Mutating a nanobody against a surface-adhesin protein E-like domain

A tryptophan, the only one in the target sequence, lies on a strand at the site examined here, which also includes loops and a helical surface. The target was a surface-adhesin protein E-like domain-containing protein from a Burkholderiaceae bacterium, and the binder was a 117-residue nanobody, numbered sequentially along its chain. All structures were modeled, so every binding effect is a prediction rather than a measurement.

Target sequence: MRYLNLIFLVFISSNVLSASWIEVGDAIYVDVNSIKKDKGLVFYSSLENMTTMGLNSVVVTHEANCAKRQVKELNILYYGQPMGQGELVEKKTLNNIKSIEPNTKKYYAMKFACQKAK

Starting nanobody: DVQLVESGGGVVQPGGSLRLSCVASGYTISGRYMGWYRQAPGKEREKVAHIVDEEFTVYADSAKGRFTISRDESKNTVYLQMNSLRPEDTAAYYCRAPPDNTAAYYWGQGTLVTVSS

Each step mutated the best design so far, called the parent, and was compared with it.

Step 1. F56I changed a CDR2 phenylalanine in the starting design, which had no reliable pose from which to read contacts. Predicted binding was weaker, and the mutation was dropped. The variant also lacked a dependable pose, leaving the cause unknown.

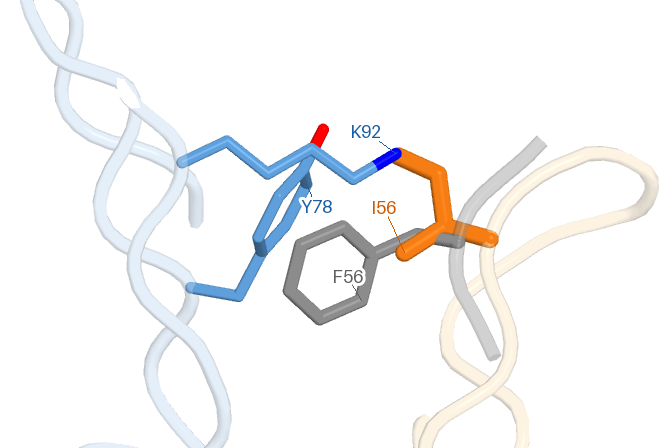
F56I near target Tyr78 and Lys92, with the old binder laid onto the new pose, the old side chain gray, the new one orange and target residues blue. Only one of the repeated predictions is pictured each time, with dashes for its possible hydrogen bonds; some don't hold up in repeat predictions, and the text doesn't count them.

Step 2. R96K/T102S altered CDR3 of the same starting design, where neither residue had assignable contacts. The pair was favored by the calculation and became the parent. A pose emerged in which binder Lys96 formed a salt bridge with target Asp26, while Ser102 made no persistent contact. The charge pairing may have helped, but neither mutation was tested alone.

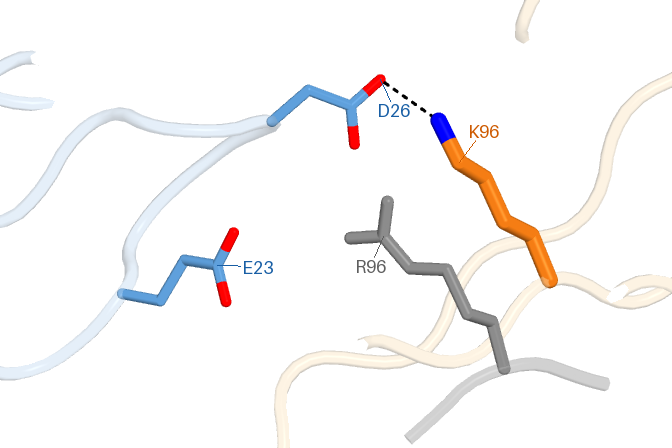
R96K with target Glu23 and Asp26.

Step 3. V58T replaced a CDR2 valine that rested against the target's helical Tyr108. The variant underperformed in silico and was discarded. It could no longer be placed reliably. Threonine resembles valine in shape but swaps a methyl for a hydroxyl, which probably suited the aromatic ring less well.

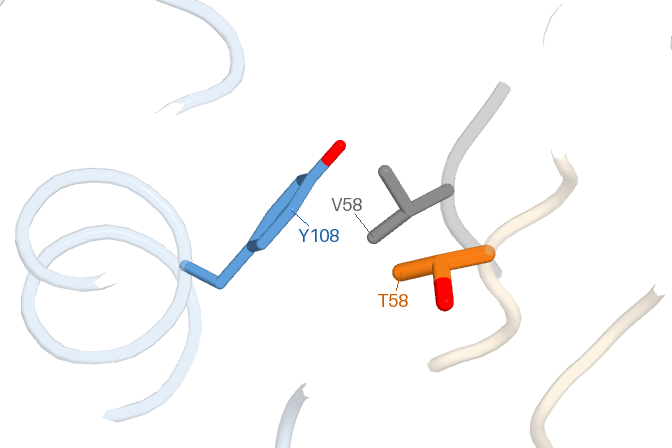
V58T with target Tyr108.

Step 4. F56Y added a hydroxyl to the binder ring that packed against target Lys111 and Phe112. This was predicted to diminish binding, so Phe56 stayed. The pose became uncertain, suggesting that this largely nonpolar patch had no room or partner for the extra group.

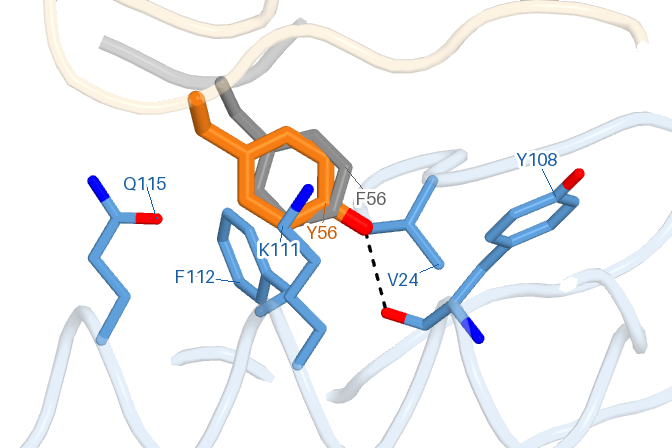
F56Y with target Val24, Tyr108, Lys111, Phe112 and Gln115.

Step 5. H50K/Y105L changed residues in CDR2 and CDR3. Binder His50 had hydrogen-bonded to the backbone of target Val24 and touched Tyr108, while binder Tyr105 had hydrogen-bonded to target Glu23 and the Ala27 backbone. Predicted binding was much weaker, and the parent was retained. No trustworthy pose remained. Leucine cannot reproduce tyrosine's side-chain hydrogen bonds and lysine lacks histidine's ring, so either mutation could have been responsible.

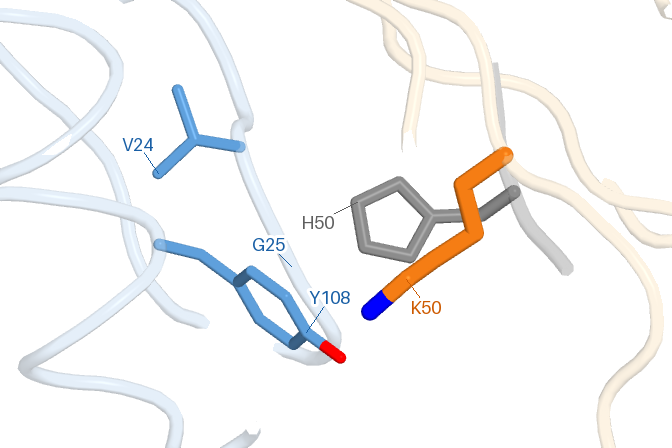
H50K with target Val24, Gly25 and Tyr108.

Step 6. D100P replaced a CDR3 aspartate that had no lasting contact with the target. Predicted binding was essentially unchanged, and the mutation was not kept. The proline likewise stayed clear of the target, although binder His50 gained packing against target Val24.

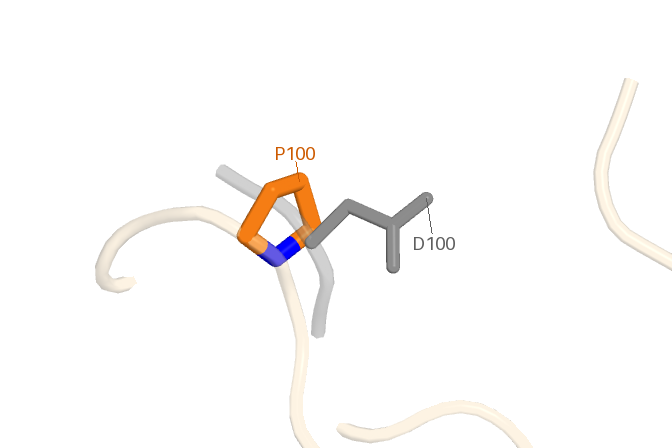
D100P, with no target residue close enough to be drawn.

Step 7. Y33T/K96R shortened a CDR1 side chain and restored the original CDR3 arginine. Binder Tyr33 had lain across target Glu23, Gly25 and Asp26 and hydrogen-bonded to Asp26, which was also the salt-bridge partner of binder Lys96. The variant outperformed the parent in silico and replaced it. Thr33 packed against Glu23 and hydrogen-bonded to its backbone, while Arg96 paired with both Glu23 and Asp26. Binder Lys47 also reached Asp26, binder Val52 shifted from target Val24 to Phe112, and His50 left Tyr108. The smaller threonine may have opened the acidic patch to arginine, but the contributions were not separated.

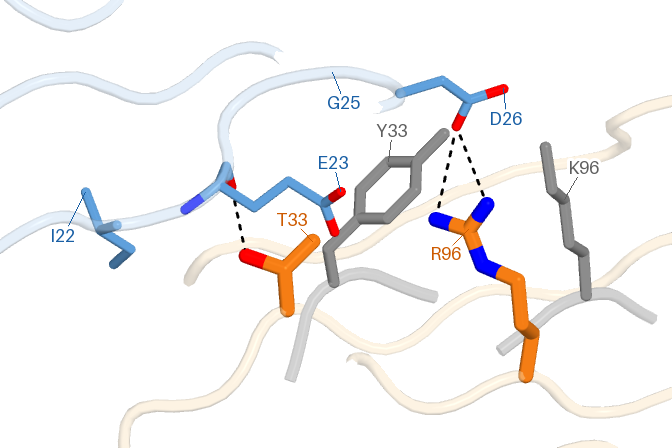
Y33T/K96R with target Ile22, Glu23, Gly25 and Asp26.

Step 8. F56W/Y105K replaced two binder aromatics. Phe56 had packed against target Tyr108, Lys111 and Phe112, and Tyr105 had lain against target Glu23, hydrogen-bonding to it and to the Ala27 backbone. The calculation strongly disfavored the pair, which was rejected. The model gave no dependable pose. Tryptophan may have been too bulky, or lysine may have been a poor substitute for the tyrosine despite the nearby negative charge.

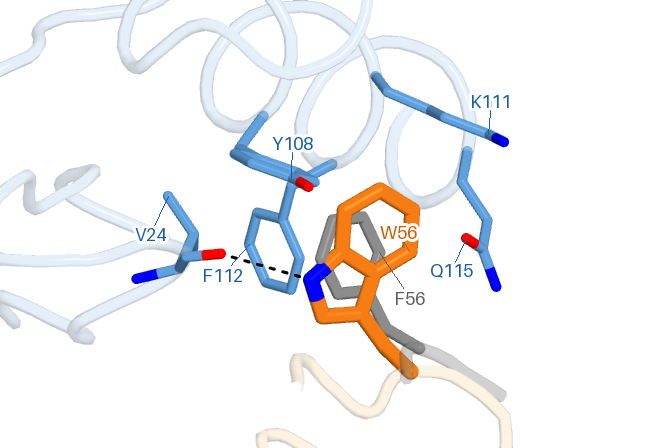
F56W with target Val24, Tyr108, Lys111, Phe112 and Gln115.

Step 9. G31E/V52T changed a CDR1 glycine that grazed target Ile22 and a CDR2 valine that packed against Ile22 and Phe112. By the model, the variant was far less likely to bind, and it was set aside. Its placement was uncertain. Both mutations brought polar groups toward hydrophobic target residues, a plausible cost in either case.

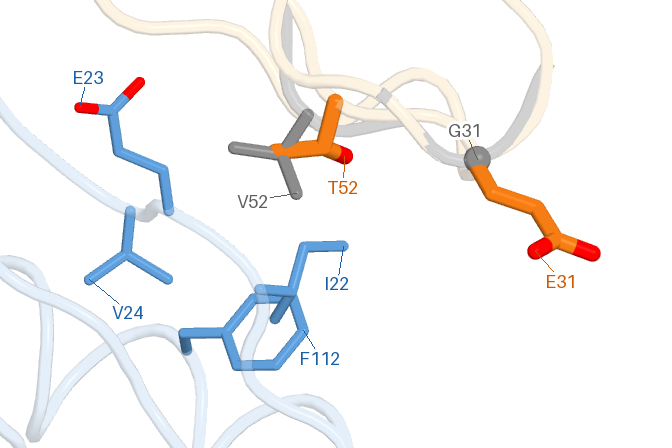
G31E/V52T with target Ile22, Glu23, Val24 and Phe112, the variant laid onto the earlier design's pose.

Step 10. P98S replaced a CDR3 proline that made only slight contact with target Glu23. It was predicted to boost binding greatly and was carried forward. Ser98 hydrogen-bonded to Glu23, which proline, lacking a donor, could not do. That bond probably explained much of the gain, perhaps helped by a less constrained backbone.

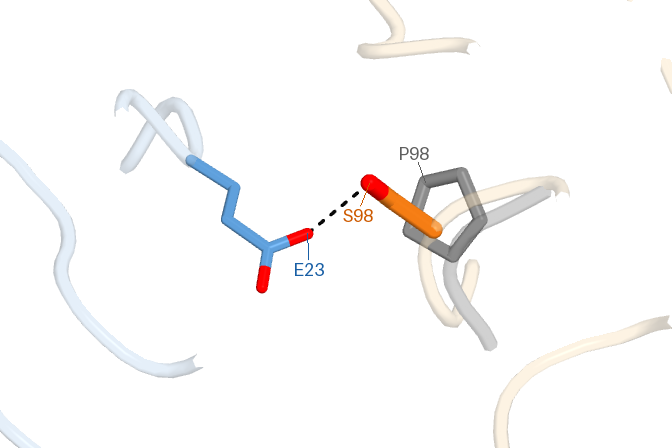
P98S with target Glu23.

Step 11. F56P/V58A altered the CDR2 residues facing the target's helical surface, where Phe56 touched Tyr108, Lys111 and Phe112 and Val58 touched Tyr108. The variant underperformed badly in silico, leaving the parent in place. No reliable pose was found. Both mutations removed hydrophobic bulk, and proline may also have distorted the backbone.

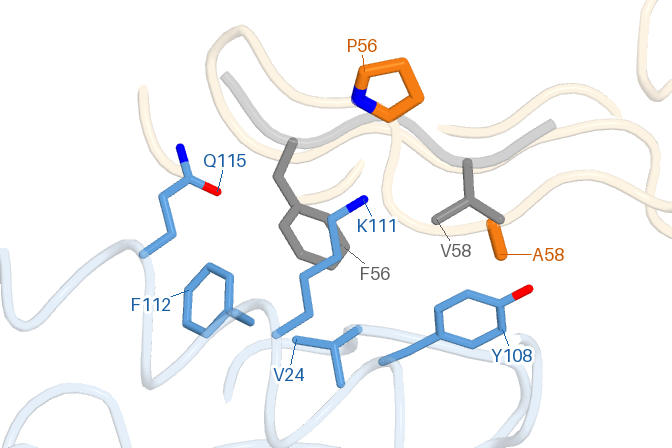
F56P/V58A with target Val24, Tyr108, Lys111, Phe112 and Gln115.

Step 12. H50F/V58E replaced the binder histidine that hydrogen-bonded to the target Val24 backbone and the valine that packed against target Tyr108. Predicted binding was weaker, and neither mutation was kept. Phe50 packed against Val24 without the hydrogen bond. Glu58 touched Tyr108 and formed a salt bridge with target Lys111, but binder Phe56 lost Tyr108. The new charge pair apparently did not offset these losses.

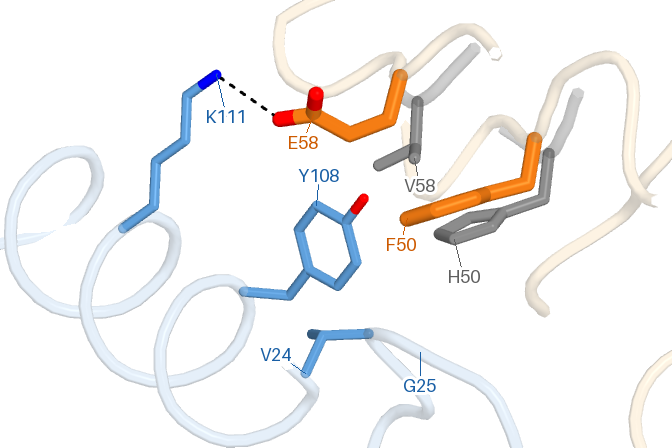
H50F/V58E with target Val24, Gly25, Tyr108 and Lys111.

Step 13. T57I/D100P changed a CDR2 and a CDR3 residue, neither in steady contact with the target. The model judged this variant more likely to bind, and it became the parent. Ile57 still made no lasting contact, but Pro100 packed against target Ile22, and binder Asn101 formed a backbone-to-backbone hydrogen bond with target Trp21. Binder Phe56 and Ser98 gained packing with target Val24 and Glu23, respectively. Binder Thr33 lost its packing with Glu23, Val52 left Ile22, and Arg96 released Asp26. CDR3 may have settled more closely along the strand. Because D100P alone was neutral in step 6, the gain may have depended on Ile57 or on mutations adopted in between.

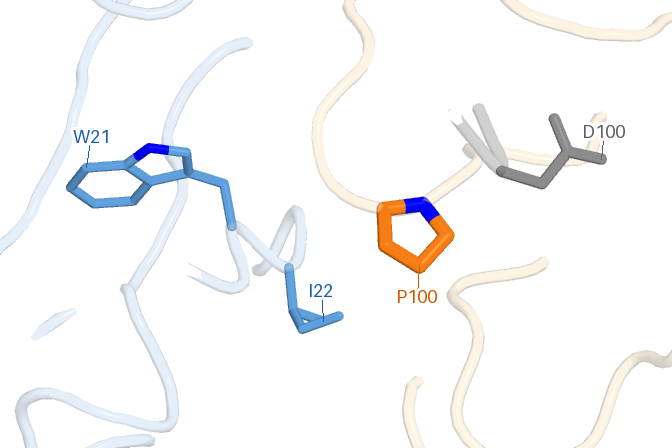
D100P with target Trp21 and Ile22, the old binder laid onto the new pose.

Step 14. G31Y/F56I replaced the binder glycine that brushed target Ile22 and the phenylalanine that contacted target Val24, Tyr108, Lys111 and Phe112. The pair was predicted to diminish binding sharply and was dropped. Tyr31 still only brushed Ile22. Ile56 kept Lys111 and Phe112 and reached Gln115, but lost Val24 and Tyr108. Binder Glu55 traded its backbone hydrogen bond to Gln115 for packing, and binder His50 gained target Gly25. Isoleucine probably could not span the patch as the ring had, although Tyr31 may have shared the blame.

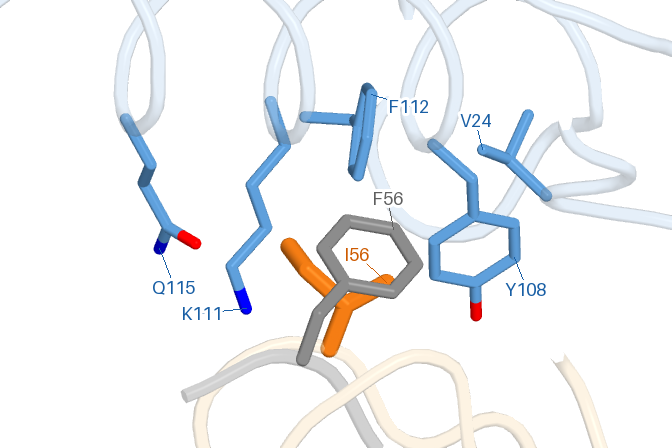
F56I with target Val24, Tyr108, Lys111, Phe112 and Gln115.

Step 15. V58A/A103P changed the binder valine against target Tyr108 and a CDR3 alanine against the target loop residue Met83. The calculation disfavored the variant, so the parent remained. Ala58 still touched Tyr108, and Pro103 contacted target Pro82 as well as Met83. The contacts alone did not explain the decline, though alanine offers less packing surface than valine.

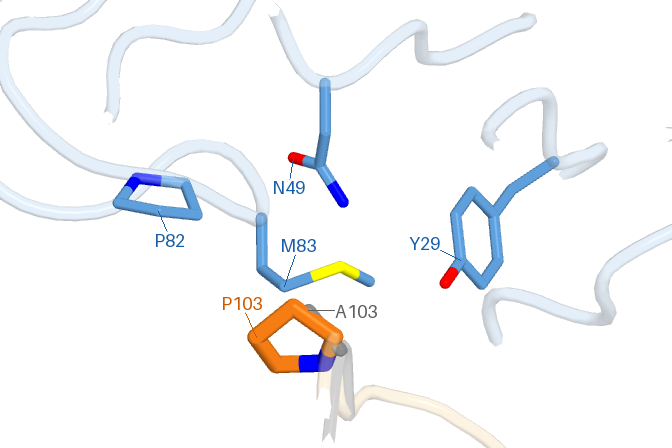
A103P with target Tyr29, Asn49, Pro82 and Met83.

Step 16. T28S/A103P combined a change at a CDR1 threonine that had no stable target contact with the same replacement of the alanine beside target Met83. The variant performed about as well as the parent in silico and was not adopted. Ser28 made no steady contact, and Pro103 again touched Pro82 and Met83. The proline therefore seemed tolerated, pointing to V58A as the likelier cause of the decline in step 15.

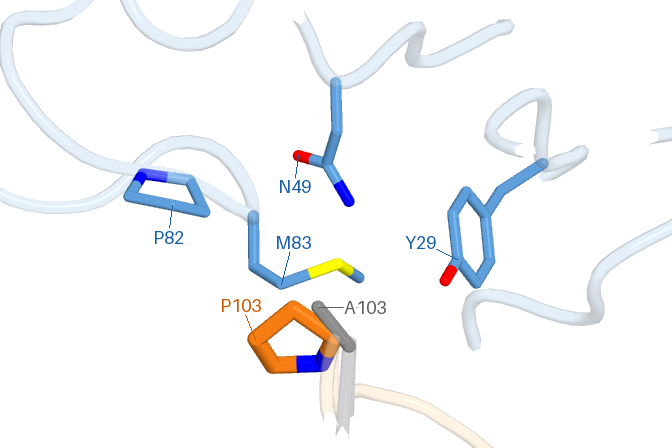
A103P with target Tyr29, Asn49, Pro82 and Met83.

The best design came from step 13 and carried Y33T/T57I/P98S/D100P/T102S relative to the start. Its predicted binding was far stronger, and its interface was modeled with confidence.

Final nanobody: DVQLVESGGGVVQPGGSLRLSCVASGYTISGRTMGWYRQAPGKEREKVAHIVDEEFIVYADSAKGRFTISRDESKNTVYLQMNSLRPEDTAAYYCRASPPNSAAYYWGQGTLVTVSS

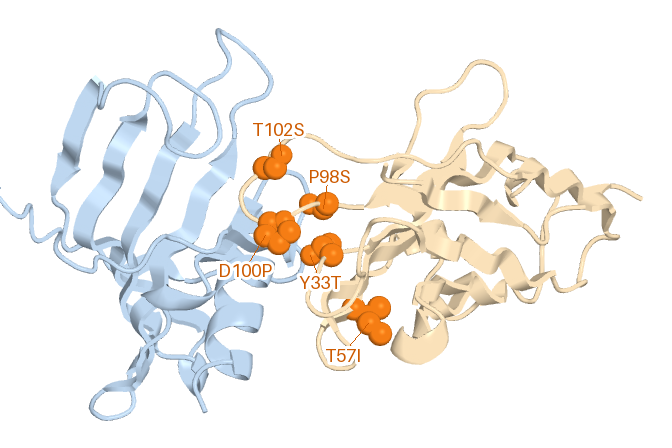
The final complex, with the target pale blue, the binder pale orange and side chains that differ from the start shown as orange spheres.

Overall, the predictions favored polar partners along the target's strand. Target Glu23 was the hub, forming a salt bridge with binder Arg96 and hydrogen bonds with Ser98, Tyr105 and, through its backbone, Thr33. A small donor at position 98 gave the clearest single gain. Binder His50 and Asn101 bonded to the backbones of target Val24 and Trp21, and the Ser102 backbone bonded to target Tyr29. Nonpolar Pro100 and Ala103 covered target Ile22 and Met83.

On the helical side, the predictions favored hydrophobic packing: binder Phe56 against target Val24, Tyr108, Lys111 and Phe112, with Val52 on Phe112 and Val58 on Tyr108. At the edge, binder Asp53 paired with target Lys116 and the Glu55 backbone bonded to Gln115. The calculations argued against replacing Phe56, even with another aromatic, and against a polar or smaller residue at 58. Variants that changed binder Gly31, His50, Val52 or Tyr105 were also disfavored, although those mutations were only tested in pairs.